The target is the ferredoxin subunit of a naphthalene 1,2-dioxygenase system from Hyphomicrobiales.

Target sequence: MADWVEACAVDDVEEEDVIRFDHGGRTFAVYRSPDDEFFATDGFCTHEKAHLADGLVMDDIIECPKHNGRFNYKTGQAKGAPVCVNLVTYPVKVAAGKVLIQIG

Starting nanobody, numbered sequentially: QVQLVESGGGLVQPGGSLRLSCAASGFILNDLYSYWVRQAPGKGPEWLSHMKRGGNRTKYTDSVKGRFTISRDNAKNTLYLQMNSLKPDDTAVYYCVALDVDNDLIDYWGQGTQVTVSS

A model of the two together, with the target as the first chain:
Amino acid sequence: MADWVEACAVDDVEEEDVIRFDHGGRTFAVYRSPDDEFFATDGFCTHEKAHLADGLVMDDIIECPKHNGRFNYKTGQAKGAPVCVNLVTYPVKVAAGKVLIQIG
Amino acid sequence: QVQLVESGGGLVQPGGSLRLSCAASGFILNDLYSYWVRQAPGKGPEWLSHMKRGGNRTKYTDSVKGRFTISRDNAKNTLYLQMNSLKPDDTAVYYCVALDVDNDLIDYWGQGTQVTVSS
Repeated sequence: MADWVEACAVDDVEEEDVIRFDHGGRTFAVYRSPDDEFFATDGFCTHEKAHLADGLVMDDIIECPKHNGRFNYKTGQAKGAPVCVNLVTYPVKVAAGKVLIQIG
Repeated sequence: QVQLVESGGGLVQPGGSLRLSCAASGFILNDLYSYWVRQAPGKGPEWLSHMKRGGNRTKYTDSVKGRFTISRDNAKNTLYLQMNSLKPDDTAVYYCVALDVDNDLIDYWGQGTQVTVSS
């Protein structure tokens, strides 16, 4: 059964922003949308080994810090060149002021 | 037609300051996401500072945080970058970028303005 892991407090992520979360030798990106919803993906951009937490959140879009690669962080969809491989996304829930992600 | 035009670049001594301007025409800058990118010789583009649409929220990359300040004048439809404590490593062409997330992620780029930090 896939485990729910506490990633951060809701207040650890600014509105329309992203943070890094490391767990069990893996790294993730945790996003807070303009509508105050939370999402999670693998931490590394699929084009280069740049961490998406260093990128720019713009509405539904995360722009990789290098080469302007863009993804929809809610669905993982790569949004055009130079990126062409989708991000893996993870289920997220908020409980008692904490953001939990389901890794597994 | 849509245009972004940067100005304010030039030669400056280490420790000096410059203010870059980016005048937008053909669209309302406040409706889009706006940011500054630089490209040093032989390197890829590097975003520096970014401004959310419709508001005052800003974000800076670590290398410029505390030294650079992004701002927008909505009445003049112009984006600014105030650059203080300039270092030789800041030498690059600086571009203004605006992104329309509501229209297939169309981005608009200025022509760039050269900043050279040298003794």

All structures and binding effects here are predictions from computer models, not measurements.

What happens on changing Y to R at binder position 35 in CDR1, where tyrosine rests on target L56 and hydrogen-bonds to E63 and R70?

Prediction: The replacement is beneficial and gives the current lead. R35 forms a salt bridge with target E63, which probably outweighs its closeness to the positive R70.

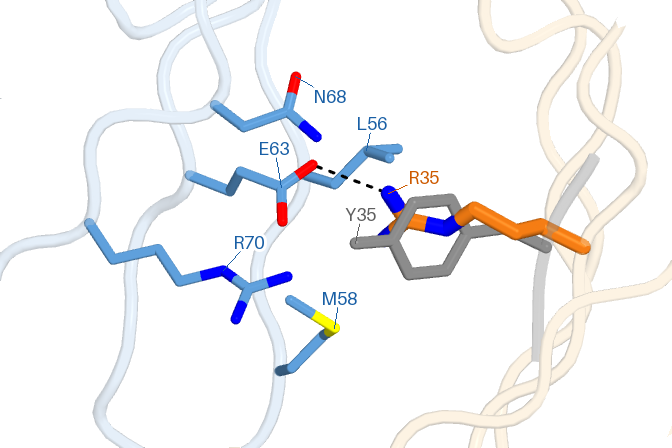
Y to R at 35 near target L56, E63 and R70, with the old side chain gray, the new orange and target residues blue. Each close-up shows one of several predicted models, with close polar atoms joined by dashes; some don't hold up in repeat predictions, and the text doesn't count them.

Binder Y33 lies against target E16 and M58, hydrogen-bonding to E16 and the D59 backbone, while R53 in CDR2 pairs with D59. What follows from Y to F at position 33 with R to D at 53?

Prediction: Together they are strongly deleterious. F33 keeps its packing but loses the hydrogen bonds, and D53 makes no lasting contact. Either loss could be responsible.

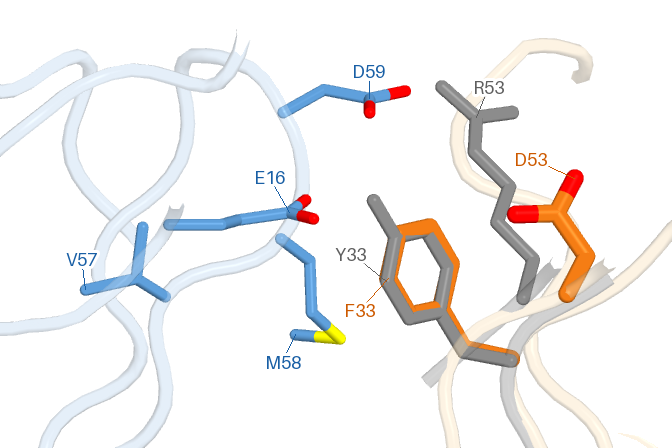
Y to F at 33 and R to D at 53, with target E16, M58 and D59.

How does K to W at position 52 fare alongside D to Y at 107? Binder K52 hydrogen-bonds to the backbone of target E16 and V57, and D107 in CDR3 pairs with R70.

Prediction: This step is neutral and is not kept. W52 leans on target E16 and L56 and retains the V57 bond, while Y107 hydrogen-bonds to E63. These contacts may offset the lost salt bridge.

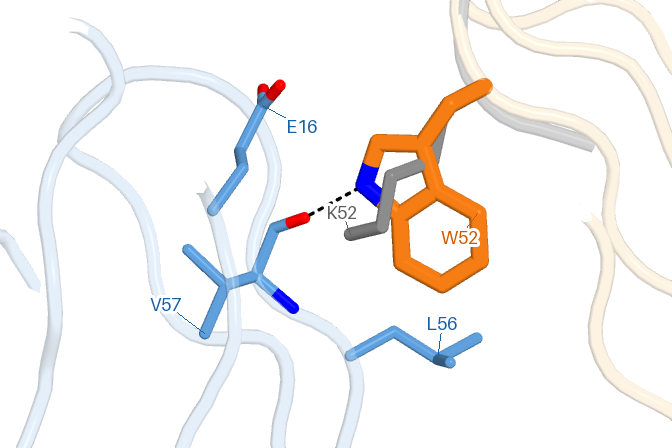
K to W at 52, with target E16, L56 and V57.

Binder L99 in CDR3 touches target M58. What if L to F at position 99 accompanies D to N at 107, the partner of target R70?

Prediction: The combination is deleterious. F99 still meets M58, and N107 has only a hydrogen bond to R70. The missing charge or the bulkier ring may be the cost.

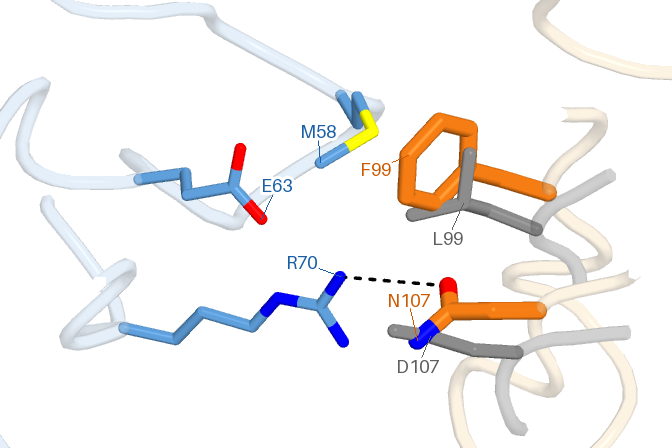
L to F at 99 and D to N at 107, with target M58, E63 and R70.

What about K to H at position 52 with R to K at 57? In the current lead, binder K52 bonds to the backbone of target E16 and V57, while R57 pairs with E16 and bonds to the E15 backbone.

Prediction: A beneficial effect makes this the current lead. H52 lies against target E16 and hydrogen-bonds to it, and K57 forms salt bridges with E14 and D17. The pair may cover this acidic stretch better.

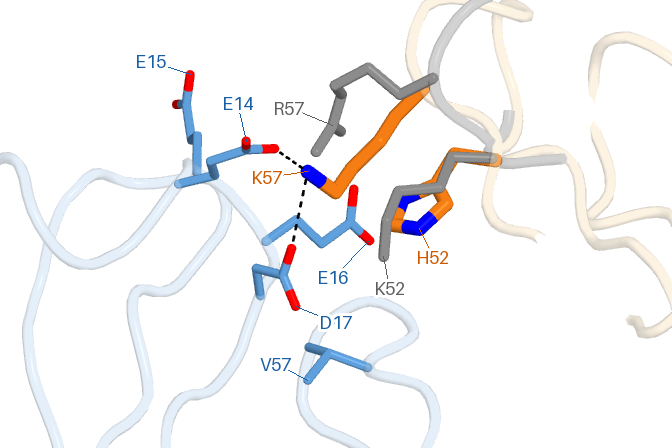
K to H at 52 and R to K at 57, with target E14 through D17.

What comes of G to N at position 54, N to D at 56, L to I at 99 and I to T at 106? Among these binder residues, only L99 consistently touches the target, at M58.

Prediction: The set is beneficial and is carried forward. I99 still meets M58 and the others remain off the interface, so the contacts do not explain the gain.

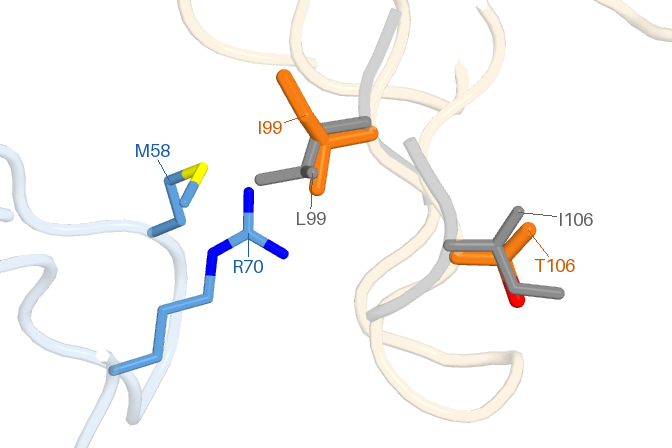
L to I at 99 and I to T at 106, with target M58 and R70.

Binder T58 in CDR2 has no persistent target contact. Does T to K at position 58 matter?

Prediction: The effect is neutral, and threonine stays. The lysine finds no partner either, so its charge probably goes unused.

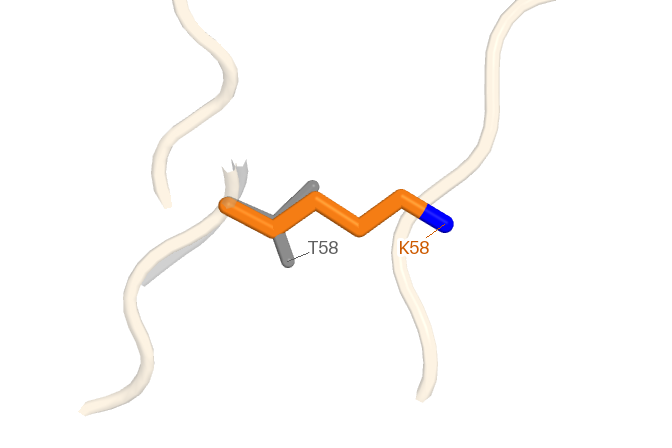
T to K at 58, with no target residue near enough to draw.

What does I to Y at position 99 do, given that the isoleucine sits against target M58?

Prediction: It is strongly deleterious, although Y99 reaches both M58 and R70 on the target. A large ring may crowd this spot, which would also fit the earlier phenylalanine result.

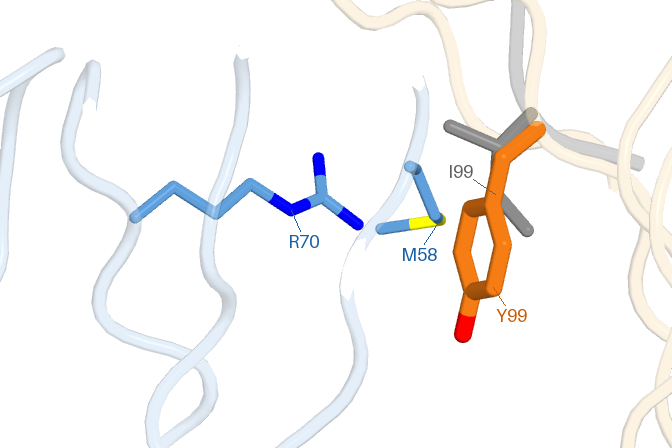
I to Y at 99, with target M58 and R70.

Binder S34 in CDR1 does not engage the target. How does S to T at position 34 compare?

Prediction: This replacement comes out neutral and is dropped. T34 also stays clear of the target, and binder L105 loses its packing against target R70 at no evident cost.

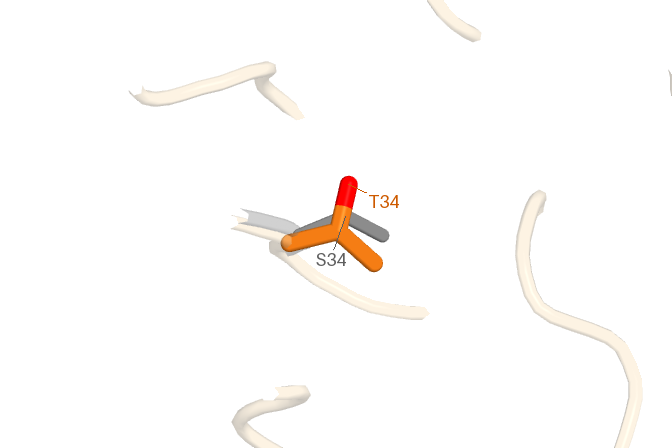
S to T at 34, with no target residue near enough to draw.

What is the effect of Y to V at position 33, where tyrosine contacts target E16, M58 and the D59 backbone?

Prediction: The change is strongly deleterious. V33 touches only M58, and binder K57 loses its salt bridge to target D17. Valine, like phenylalanine, lacks the hydroxyl, suggesting that tyrosine's hydrogen bonds matter.

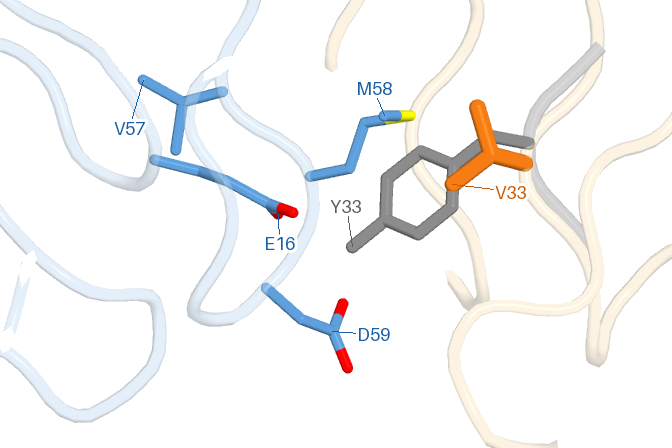
Y to V at 33, with target E16, M58 and D59.

Binder R35 pairs with target E63 and lies near R70. What results from R to E at position 35?

Prediction: Reversing the charge is strongly deleterious. E35 sits near the equally negative E63 and gains no bridge to R70, so attraction probably gives way to repulsion.

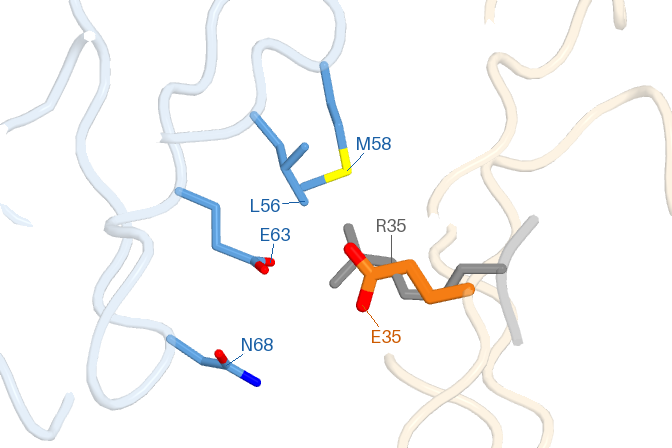
R to E at 35, with target L56, M58, E63 and N68.

What if R to Y at position 35, K to R at 57, L to G at 105 and D to E at 107 come together? Binder R35 pairs with target E63, K57 with E14 and D17, and D107 with R70, while L105 contacts I61, R70 and K79.

Prediction: This step is strongly deleterious. Y35 hydrogen-bonds to target E63 and N68, R57 keeps the D17 bridge, G105 only grazes R70, and E107 pairs with R70 but approaches E63. Losing the charge at 35 and the packing at 105 are plausible causes, though neither is isolated here.

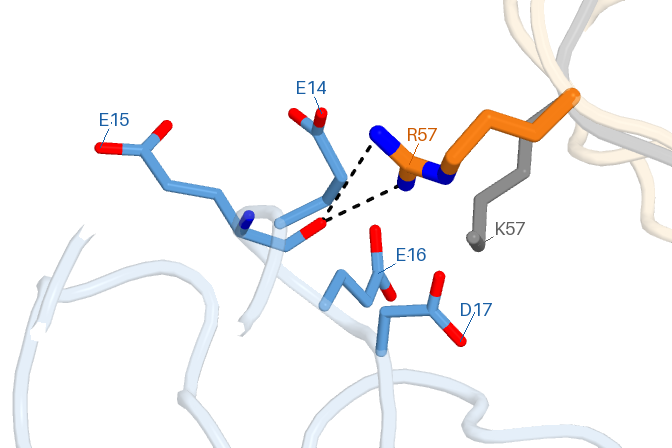
K to R at 57 with target E14 through D17, the old binder overlaid on the new pose.

How does K to R at position 57 fare with L to I at 105? Binder K57 bridges target E14 and D17, and L105 lies against I61, R70 and K79.

Prediction: The outcome is neutral, leaving the current lead in place. R57 pairs with target E14 and contacts E15, while I105 keeps I61 and R70. Preserving charge and hydrophobic bulk seems sufficient.

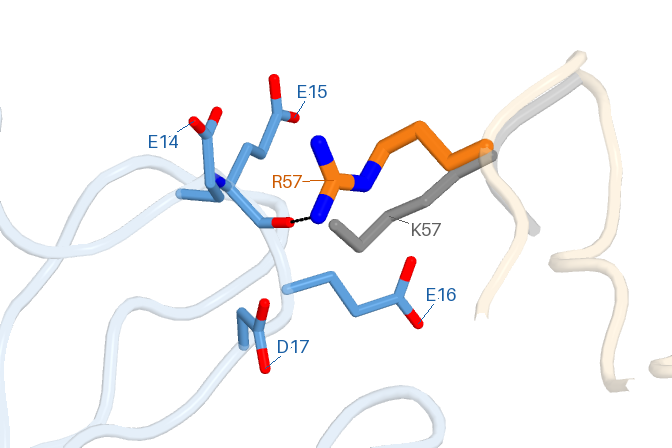
K to R at 57, with target E14 through D17.

What follows from Y to E at position 33, R to K at 35, V to T at 101 and D to L at 102? Binder Y33 bonds to target E16 and D59, R35 pairs with E63, V101 brushes M58 and D59, and D102 sits near D59.

Prediction: Jointly they are strongly deleterious. K35 keeps the E63 bridge, T101 hydrogen-bonds to target D59, and L102 hardly reaches it. E33, an acid near target E16 and D59, is the likeliest cause, though not tested alone.

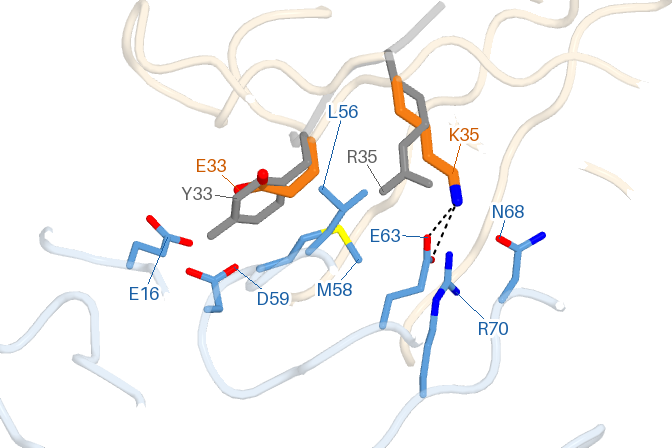
Y to E at 33 and R to K at 35, with target E16, D59, E63 and R70.

Binder R35 and D107 pair with target E63 and R70, respectively. What happens with R to G at position 35 and D to F at 107?

Prediction: A strongly deleterious effect results, and the nanobody settles differently on the target. G35 loses contact, while F107 lies against E63 and R70. Packing apparently cannot replace the salt bridges.

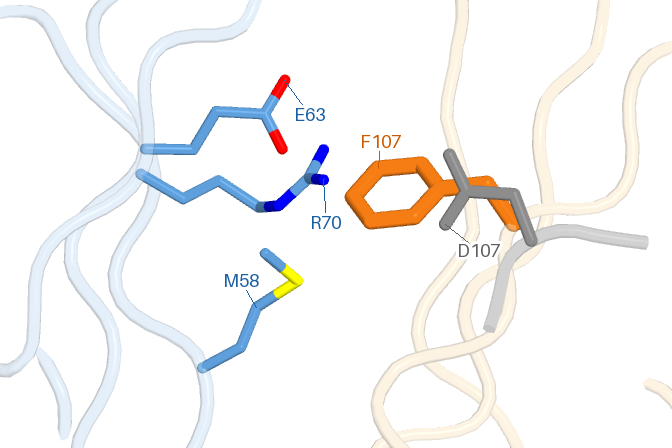
D to F at 107, with target M58, E63 and R70.

What about R to Y at position 35, H to N at 52, K to R at 57 and I to L at 99? These binder residues currently contact target E63, E16, the E14 and D17 pair, and M58, respectively.

Prediction: The set is strongly deleterious. Y35 hydrogen-bonds to target E63 and R70, N52 disengages, R57 pairs with E15, and L99 touches M58 and R70. Binder R53 also loses target D59. Weaker charge pairing may contribute, but the blame cannot be apportioned.

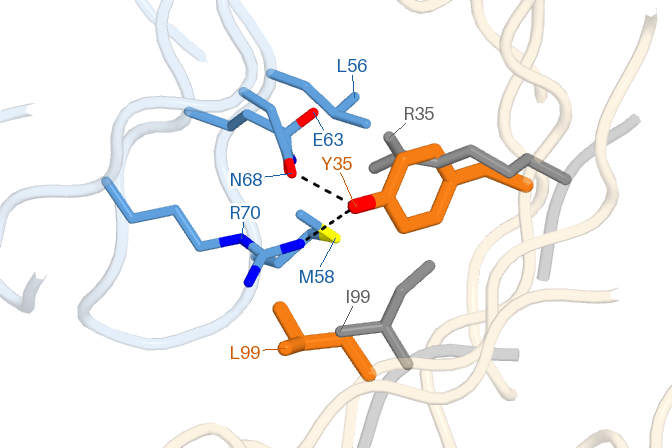
R to Y at 35 and I to L at 99, with target L56, M58, E63 and R70.

Binder H52 rests on target E16 and hydrogen-bonds to it. What does H to Y at position 52 do?

Prediction: It is neutral and is not adopted. Y52 keeps the packing without the bond, while binder K57 trades its salt bridges for bonds to the target backbone at E15 and E16. This region seems to accept alternative arrangements.

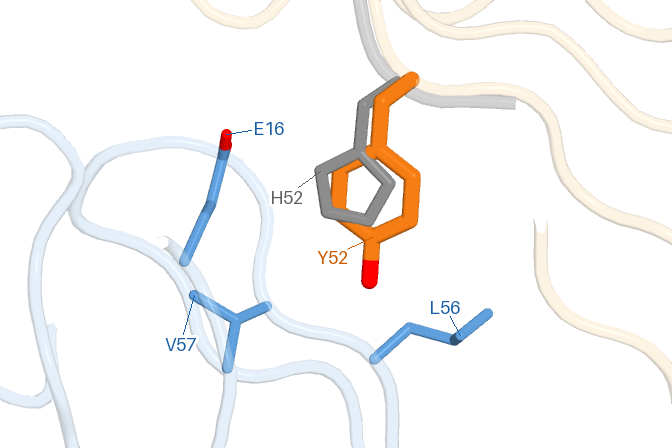
H to Y at 52, with target E16, L56 and V57.

The best design, predicted to bind far better than the start and with a confidently modelled interface, carries R35, H52, N54, D56, K57, I99 and T106: QVQLVESGGGLVQPGGSLRLSCAASGFILNDLYSRWVRQAPGKGPEWLSHMHRNGDKTKYTDSVKGRFTISRDNAKNTLYLQMNSLKPDDTAVYYCVAIDVDNDLTDYWGQGTQVTVSS

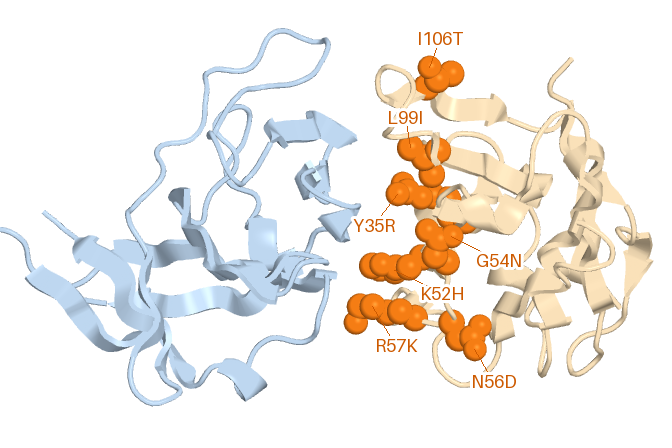
The final complex, target pale blue and binder pale orange, with changed side chains as orange spheres.

The predictions favor a binder that offers positive charges to this target's acids and hydrophobic groups to L56, M58 and I61. The clearest preferences are arginine at binder position 35 for target E63, tyrosine at 33 for E16, M58 and the D59 backbone, and a compact aliphatic residue such as isoleucine at 99 for M58.

The favored design also pairs binder R53 with target D59, K59 with D17, and D107 with R70, while W47 and H50 cover L56. There is more latitude at binder 52 (histidine or tyrosine), 57 (lysine or arginine) and 105 (leucine or isoleucine). The models argue against acids at binder 33 or 35, stripping the tyrosine at 33, giving up the positive charge at 35, and large rings at 99.